Scientist: The target is a DUF4031 domain-containing protein, with this sequence: MIYVDVLMDHGWKMRGHRVKNCHMFCDGDLEELHLFAESIGMKRSWFQNKRVPHYDLREVRRNDAVLKGAKELTRKEAVAIWKKLYPKVK

The starting antibody Fv, numbered sequentially along each chain, is: VH: QVQLVQSGAEVKKPGSSVKVSCKASGYIFTHYPLNWVRQAPGQGLEWMGEIFLLRDFTYYNEKFKAKATITADKSTSTAYMELSSLRSEDTAVYYCARDGYDGGGALEYWGQGTTVTVSS VL: DIQMTQSPSSLSASVGDRVTITCRASQDVDEYLNWYQQKPGKAPKLLIYYTDELQSGVPSRFSGSGSGTDFTFTISSLQPEDIATYFCQQNYGLLYTFGGGTKVEIK

Predicted structure:
């Protein structure tokens, strides 16, 4: 399953205007996440290999992702899924 | 090597239909969107739609939604586009094209084109 | 729909000349702008993607620049084999649209 969370203002600006972004991530094979991201115009080099591996999407790409079957999550749902998939490493 | 090989030229009468094929090789067929683009004689390029089998997704340019039906057969790695109720203005070259690896939405690989001529 | 306005529609230049083609989008497309070359009877060939990224095997005399709504494609020194029609294309949304094309000829 491919997921997208809530658009939030992270302080980014594009040509002088504030932009919002969200995270797109998966609960399955990361290769499927990469292929999905490419299908909506993302480059693999934009992948954030962090504690929660993800892509940052602006609104237009988030809309494309939802249209192609990504599941929209509330902030609460996203946190619950992150904890399940990526528990703390000791 | 990625290759897209299309079916041959067609001459059709108004009101008939045509089904153009695009056989893919050199990559995992389900993993990349396959697009259809038309070019009327002496005209520019118009994107018609895509099929993306990884997500079981088909998306149409609204201009062509009533005209075109895009399908695919995974077992033969072949995409199809059927044009219905053909009119003279449907005379064009029809291309299939695949998204690039690094430039999703940039059309890196193209079929040779299929000329469809609609005349009475 | 995002309309792509390409200019000029045609041009003639001498071998060795710098050639510049412009493409204007009806709305902000960020850097989601690609350039294609098409020779008569052939499929288009991708030259540049994401505004300024050269496709593998494309000569360095081809370049692109811009962002938002205004984009430029440049051939730094025109060669005889560059006679073709050039198209811009946006992929900001899922509905891709192309510019009307620029036919480049040798004087």
């Amino acid at each position: 399953m491919i997921y997208v969370d809530v658009l939030m203002d992270h302080g980014w600006k594009m040509r002088g205007h504030r932009v919002k972004n969200c995270h797109m991530f998966c609960d399955g094979d990361l290769e499927e996440l990469h292929l999905f991201a490419e299908s909506i115009g993302m480059k693999r080099s934009w992948f954030q290999n962090k504690r929660v591996p993800h892509y940052d999407l602006r609104e237009v790409r988030r809309n494309d992702a939802v249209l192609k079957g990504a599941k929209e999550l509330t902030r609460k749902e996203a946190v619950a899924i992150w904890k399940k998939l990526y528990p703390k490493v000791k | 090597q990625v290759q897209l090989v299309q079916s041959g030229a067609e001459v059709k009468k108004p009101g008939s239909s045509v089904k153009v094929s695009c056989k893919a090789s050199g990559y995992i067929f389900t993993h990349y969107p396959l697009n259809w683009v038309r070019q009327a004689p002496g005209q520019g390029l118009e994107w018609m739609g895509e099929i993306f089998l990884l997500r079981d997704f088909t998306y149409y340019n609204e201009k062509f939604k009533a005209k075109a039906t895009i399908t695919a057969d995974k077992s033969t790695s072949t995409a199809y586009m059927e044009l219905s109720s053909l009119r003279s203005e449907d005379t064009a070259v029809y291309y299939c094209a695949r998204d690039g690896y690094d430039g999703g939405g940039a059309l890196e690989y193209w079929g040779q084109g299929t000329t469809v001529t609609v005349s009475s | 729909d995002i309309q792509m306005t390409q200019s000029p529609s045609s041009l003639s230049a001498s071998v060795g000349d710098r050639v510049t083609i412009t493409c204007r989008a009806s709305q902000d497309v960020d850097e989601y702008l690609n350039w294609y070359q098409q020779k008569p009877g052939k499929a288009p060939k991708l030259l540049i993607y994401y505004t300024d990224e050269l496709q593998s095997g494309v000569p360095s005399r081809f370049s692109g620049s811009g962002s938002g709504t205004d984009f430029t494609f440049t051939i730094s020194s025109l060669q005889p084999e560059d006679i073709a029609t050039y198209f811009c294309q946006q992929n900001y949304g899922l509905l891709y649209t192309f510019g009307g094309g620029t036919k480049v000829e040798i004087k």

Colleague: All structures and binding changes here are a computer model's predictions, not measurements.

Scientist: What does the first trial, heavy-chain F52→I in CDR-H2, do?

Colleague: It brings a large predicted loss. F52 rests against target S39, and with isoleucine the complex cannot be modelled with confidence. Perhaps the flat ring fits this helix in a way a branched side chain cannot. The starting design remains the current lead.

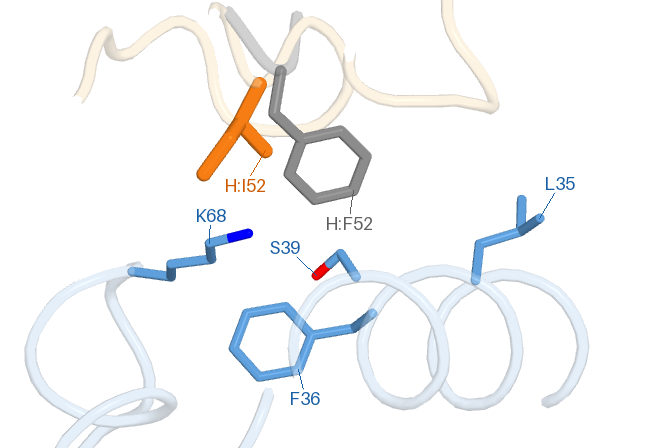
Heavy-chain F52→I is overlaid on the earlier pose near target L35, F36, S39 and K68, with the old side chain gray, the new one orange and target residues blue. Dashes in these pictures mark polar contacts in a single prediction; the discussion ignores those that don't recur across predictions.

Scientist: And heavy-chain Y59→R, in the same loop?

Colleague: That is a predicted gain and becomes the current lead. Tyrosine lies against target L67, whereas arginine sits near target K68, a like charge, which hardly explains the result. The benefit may be indirect: light-chain Y32 gains a hydrogen bond to the target G41 backbone and light-chain Y50 meets target K43, though light-chain N91 and L94 lose contacts.

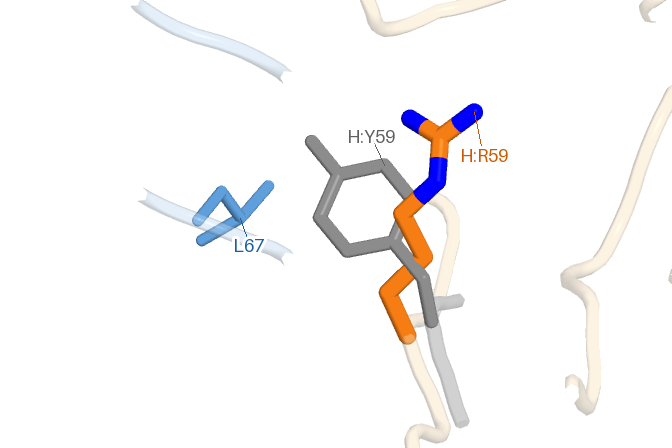
Heavy-chain Y59→R is shown beside target L67.

Scientist: What about light-chain Y92→N in CDR-L3?

Colleague: A predicted gain, so it joins the current lead. Tyrosine touches target V60 and bonds to target R61 through its own backbone. Asparagine bonds to R61 with its side chain, suggesting that a small polar group suits this spot. Some contacts elsewhere also shift.

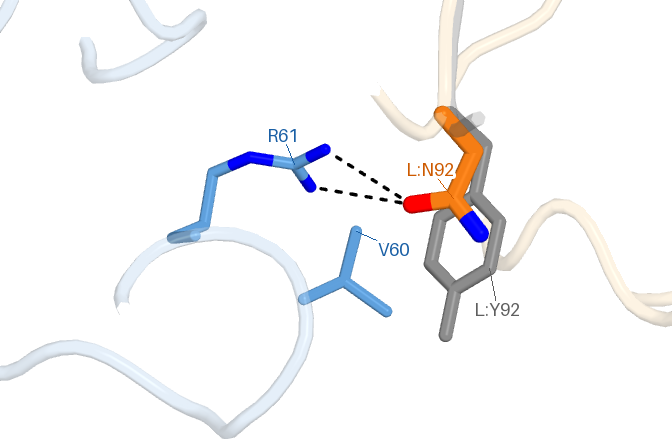
Light-chain Y92→N is shown with target V60 and R61.

Scientist: How does heavy-chain G104→A in CDR-H3 fare?

Colleague: The predicted loss is large, and glycine stays. Its backbone forms a hydrogen bond with that of target E38, while alanine merely grazes target G41. In this setting, the added methyl may disturb the loop's close approach.

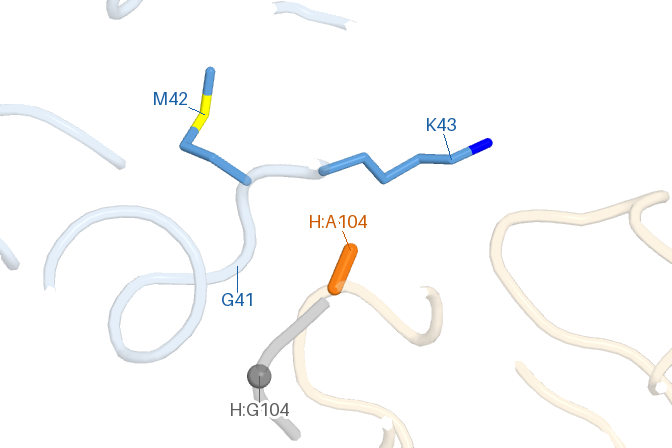
Heavy-chain G104→A is shown near target G41, M42 and K43, with the old binder overlaid on the new pose.

Scientist: Next is heavy-chain Y32→H/E50→N/R55→K, across CDR-H1 and CDR-H2.

Colleague: Together they give a large predicted loss and are dropped. In the current lead, Y32 contacts target L35, E50 forms a salt bridge with target K68, and R55 lies on target F36. The variant has no reliable pose. Removing the salt bridge could matter, but no swap can be singled out.

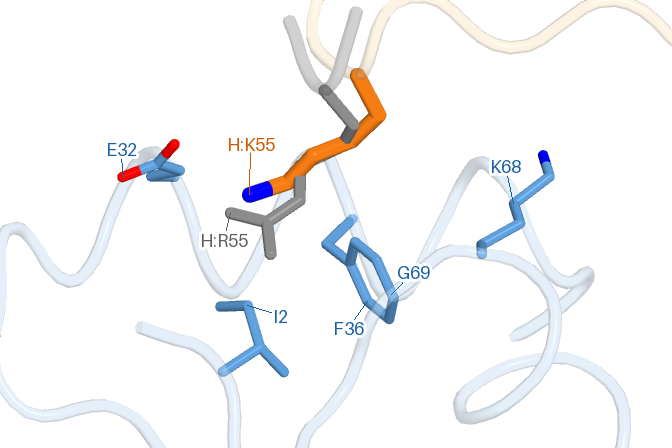
Heavy-chain R55→K is shown with target I2, E32, F36, K68 and G69.

Scientist: What happens with light-chain D30→E in CDR-L1?

Colleague: Predicted binding is essentially unchanged, so aspartate stays. It pairs with target R15 and R58, while the longer glutamate pairs with R58 and R61. Trading one arginine partner for another seems to be an even exchange.

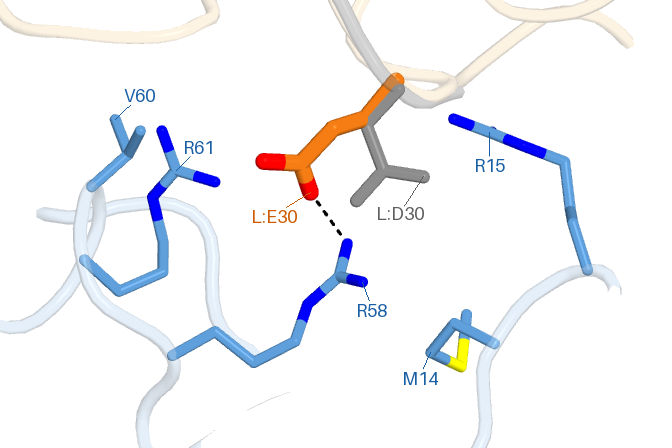
Light-chain D30→E is shown among target R15, R58 and R61.

Scientist: And heavy-chain Y101→R in CDR-H3?

Colleague: This yields a predicted gain and the new current lead. Both side chains only brush target E38. A positive charge near that acid might help, but no salt bridge appears, so the cause is uncertain. Elsewhere, heavy-chain R55 gains a bond to the target G69 backbone, and heavy-chain Y32 eases off target L35.

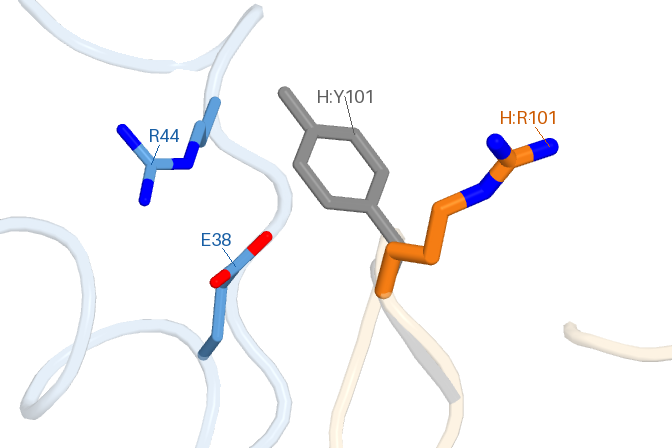
Heavy-chain Y101→R is shown with target E38 and R44.

Scientist: What does heavy-chain G104→A do on this background?

Colleague: It gives a predicted loss and is left out. The backbone bond to target E38 goes again, and alanine only skims target G41, M42 and K43. Heavy-chain D102 picks up bonds to target E38 and the R44 backbone, but its charge now sits near that of E38, and light-chain Y32 and Y50 lose contacts.

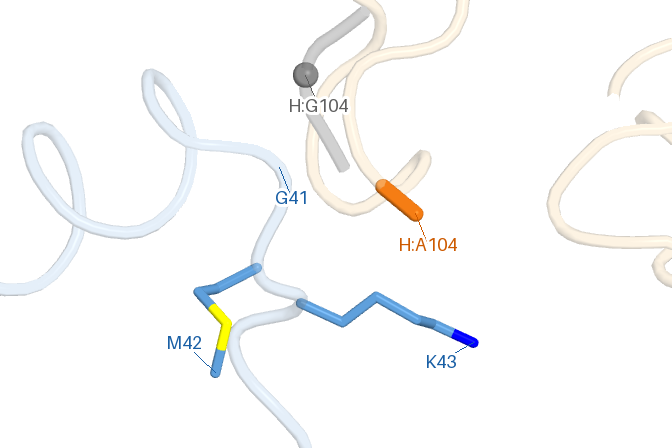
Heavy-chain G104→A appears beside target G41, M42 and K43, with the old binder placed on the new pose.

Scientist: And light-chain D30→E on this background?

Colleague: The prediction stays level, as does the current lead. Glutamate again trades target R15 for R61, and now also lies along target R58, with no apparent net benefit.

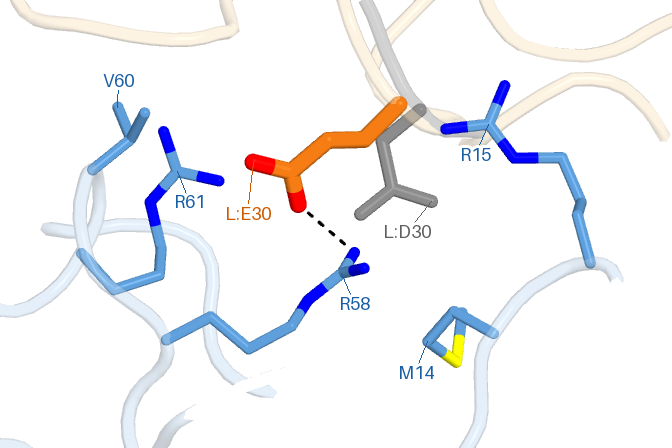
Light-chain D30→E is shown with target R15, R58, V60 and R61.

Scientist: What about heavy-chain Y32→R in CDR-H1?

Colleague: There is no real predicted change, so it is not kept. Tyrosine hardly reaches target L35 and E38, while arginine lies against E38 and forms a salt bridge. Exposed charge pairs often repay little more than the cost of shedding water, which may apply here.

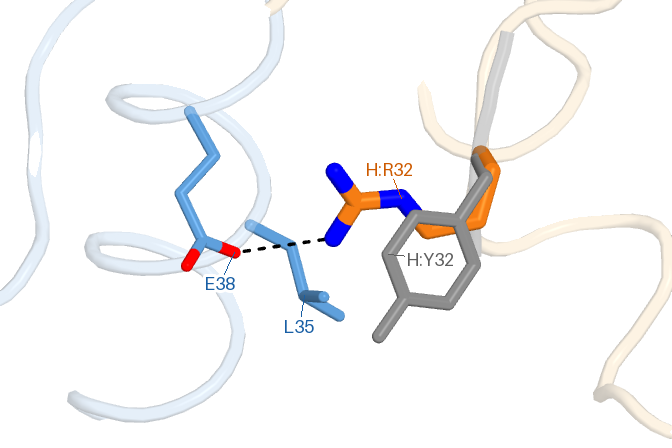
Heavy-chain Y32→R is shown with target L35 and E38.

Scientist: How about heavy-chain H31→R/D102→T with light-chain Y32→W?

Colleague: That set is dropped after a large predicted loss. Heavy-chain R31 keeps histidine's contact with target L35, but T102 largely loses aspartate's contact with target K43. Light-chain tryptophan covers target G41, W46 and R61, yet lacks tyrosine's hydrogen bonds to G41 and R61. Light-chain N92 also loses its bond to R61. The missing polar contacts may be responsible, though the swaps cannot be separated.

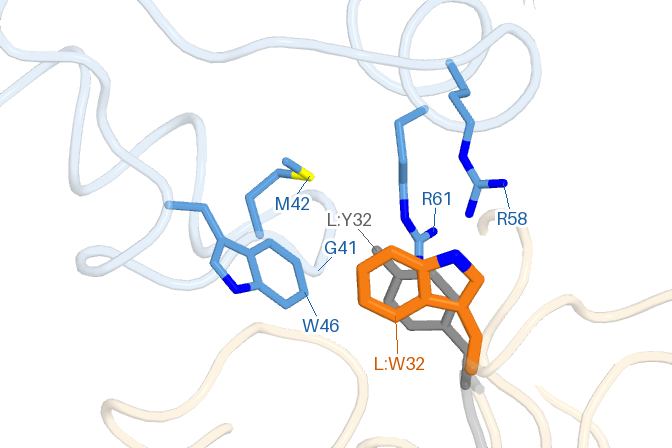
Light-chain Y32→W is shown with target G41, W46 and R61.

Scientist: And heavy-chain T58→I in CDR-H2?

Colleague: Predicted binding holds steady, and threonine stays. Neither residue makes lasting contact with the target, which probably explains the indifference.

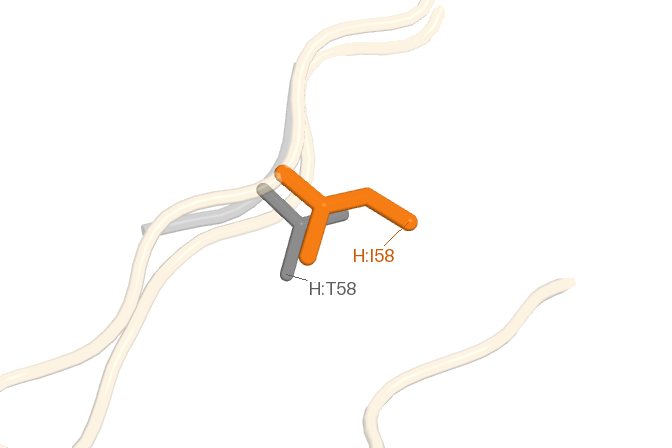
Heavy-chain T58→I is shown, with no target residue near enough to draw.

Scientist: What comes of light-chain Y50→A in CDR-L2?

Colleague: A large predicted loss, so tyrosine stays. Its ring lies against target K43 and W46, and alanine reaches neither. An aromatic face suits both a tryptophan and a lysine's hydrocarbon stem, so removing it probably leaves that patch uncovered.

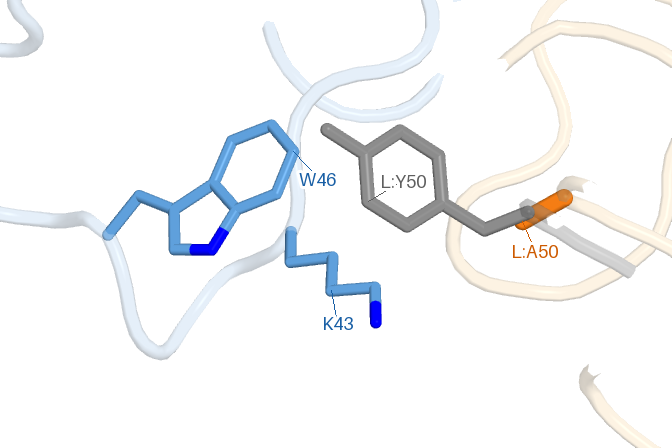
Light-chain Y50→A is shown with target K43 and W46.

Scientist: And heavy-chain F57→D in CDR-H2?

Colleague: The model predicts a large loss, and phenylalanine stays. It covers target L67 and K68, whereas aspartate scarcely meets K68 and forms no salt bridge. This patch seems to favor nonpolar cover despite the lysine's charge. Light-chain Y32 also loses its hold on target G41.

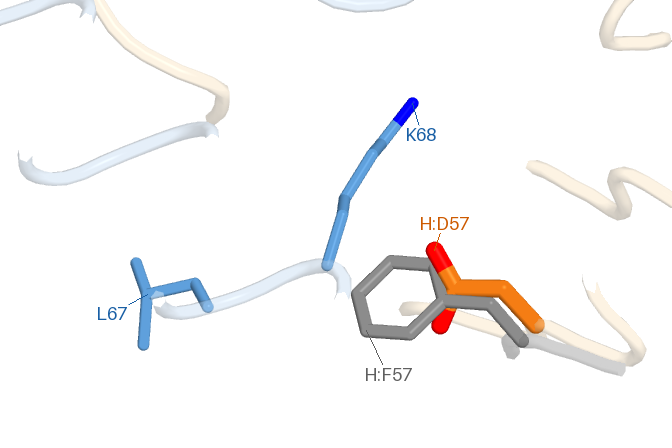
Heavy-chain F57→D is shown with target L67 and K68.

Scientist: What about heavy-chain Y32→R/G104→A with light-chain D30→E?

Colleague: The combination is a predicted gain and becomes the current lead. Heavy-chain R32 pairs with target E38, although it is near positive target R44. Heavy-chain A104 gives up glycine's bond to E38 but now settles against target K43. Light-chain E30 again bridges to target R58 and R61. Meanwhile, heavy-chain D102 gains hydrogen bonds to target E38 and the R44 and S45 backbones.

Separately, on the same background, these swaps give two neutral predictions and a loss. They appear to depend on one another, perhaps by reseating CDR-H3.

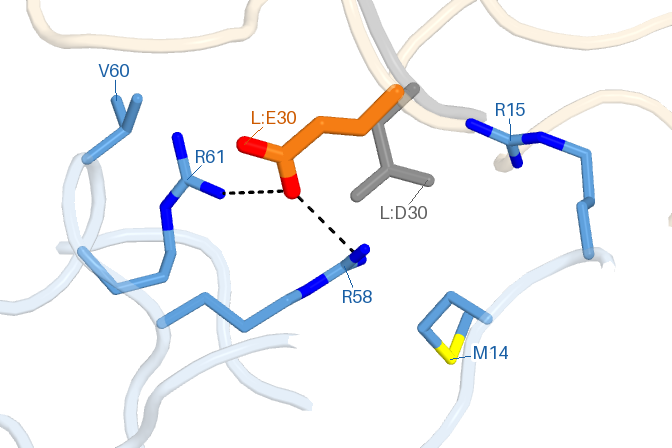
Light-chain D30→E is shown near target M14, R15, R58 and R61.

Scientist: And heavy-chain R55→F/D99→T with light-chain E31→Q?

Colleague: The predicted result is about even, so the current lead stands. Heavy-chain F55, in CDR-H2, keeps contact with target F36 and adds target I2 and E32, but loses arginine's bonds to the target K68 and G69 backbones. Heavy-chain T99, in CDR-H3, loses a faint touch on target E38. Light-chain Q31, in CDR-L1, gives up salt bridges to target R15 and R58. New packing may offset the lost polar contacts.

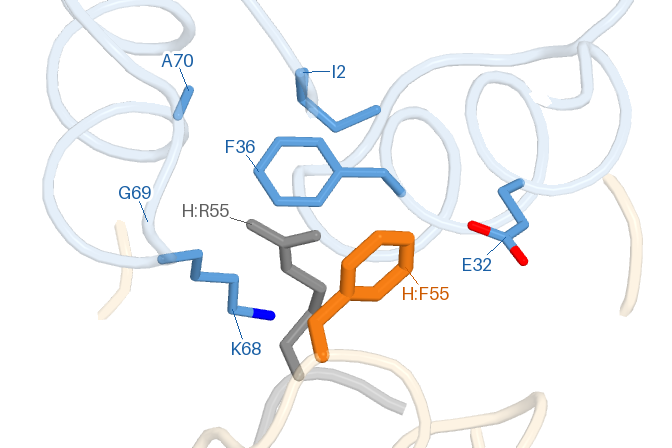
Heavy-chain R55→F is shown with target I2, E32, F36, K68 and G69.

Scientist: Which design is best overall?

Colleague: The one carrying heavy-chain Y32→R/Y59→R/Y101→R/G104→A and light-chain D30→E/Y92→N. It shows a large predicted gain over the start, with a confidently modelled interface. Its sequence is: VH: QVQLVQSGAEVKKPGSSVKVSCKASGYIFTHRPLNWVRQAPGQGLEWMGEIFLLRDFTRYNEKFKAKATITADKSTSTAYMELSSLRSEDTAVYYCARDGRDGAGALEYWGQGTTVTVSS VL: DIQMTQSPSSLSASVGDRVTITCRASQDVEEYLNWYQQKPGKAPKLLIYYTDELQSGVPSRFSGSGSGTDFTFTISSLQPEDIATYFCQQNNGLLYTFGGGTKVEIK

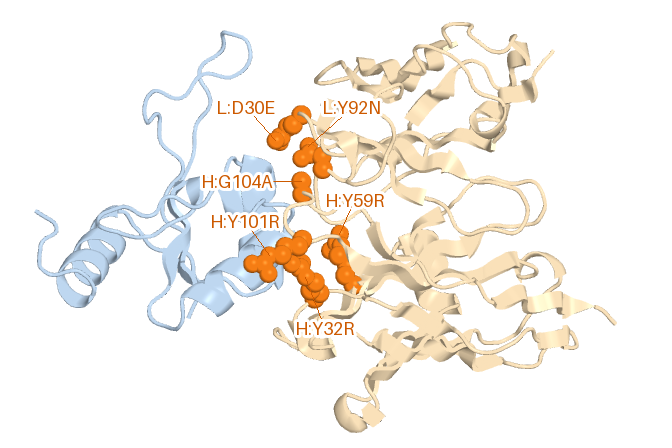
The final complex shows the target in pale blue, the binder in pale orange and side chains that differ from the start as orange spheres.

Scientist: So what does this target want from a binder?

Colleague: The predictions favor aromatic rings at heavy-chain 52 against target S39, heavy-chain 57 over target L67 and K68, and light-chain 50 on target W46. Around target R15, R58 and R61, the best design places acids at light-chain 30 and 31, with hydrogen-bonding Y32 and N92 nearby. Heavy-chain E50 pairs with target K68, and heavy-chain D102 bonds along the target backbone at R44 and S45, though neither is swapped alone.

Arginine is favored at heavy-chain 59 and 101, for unclear reasons. Avoid replacing those three rings with smaller side chains, and avoid heavy-chain A104 on its own: it is favored only alongside heavy-chain R32 and light-chain E30.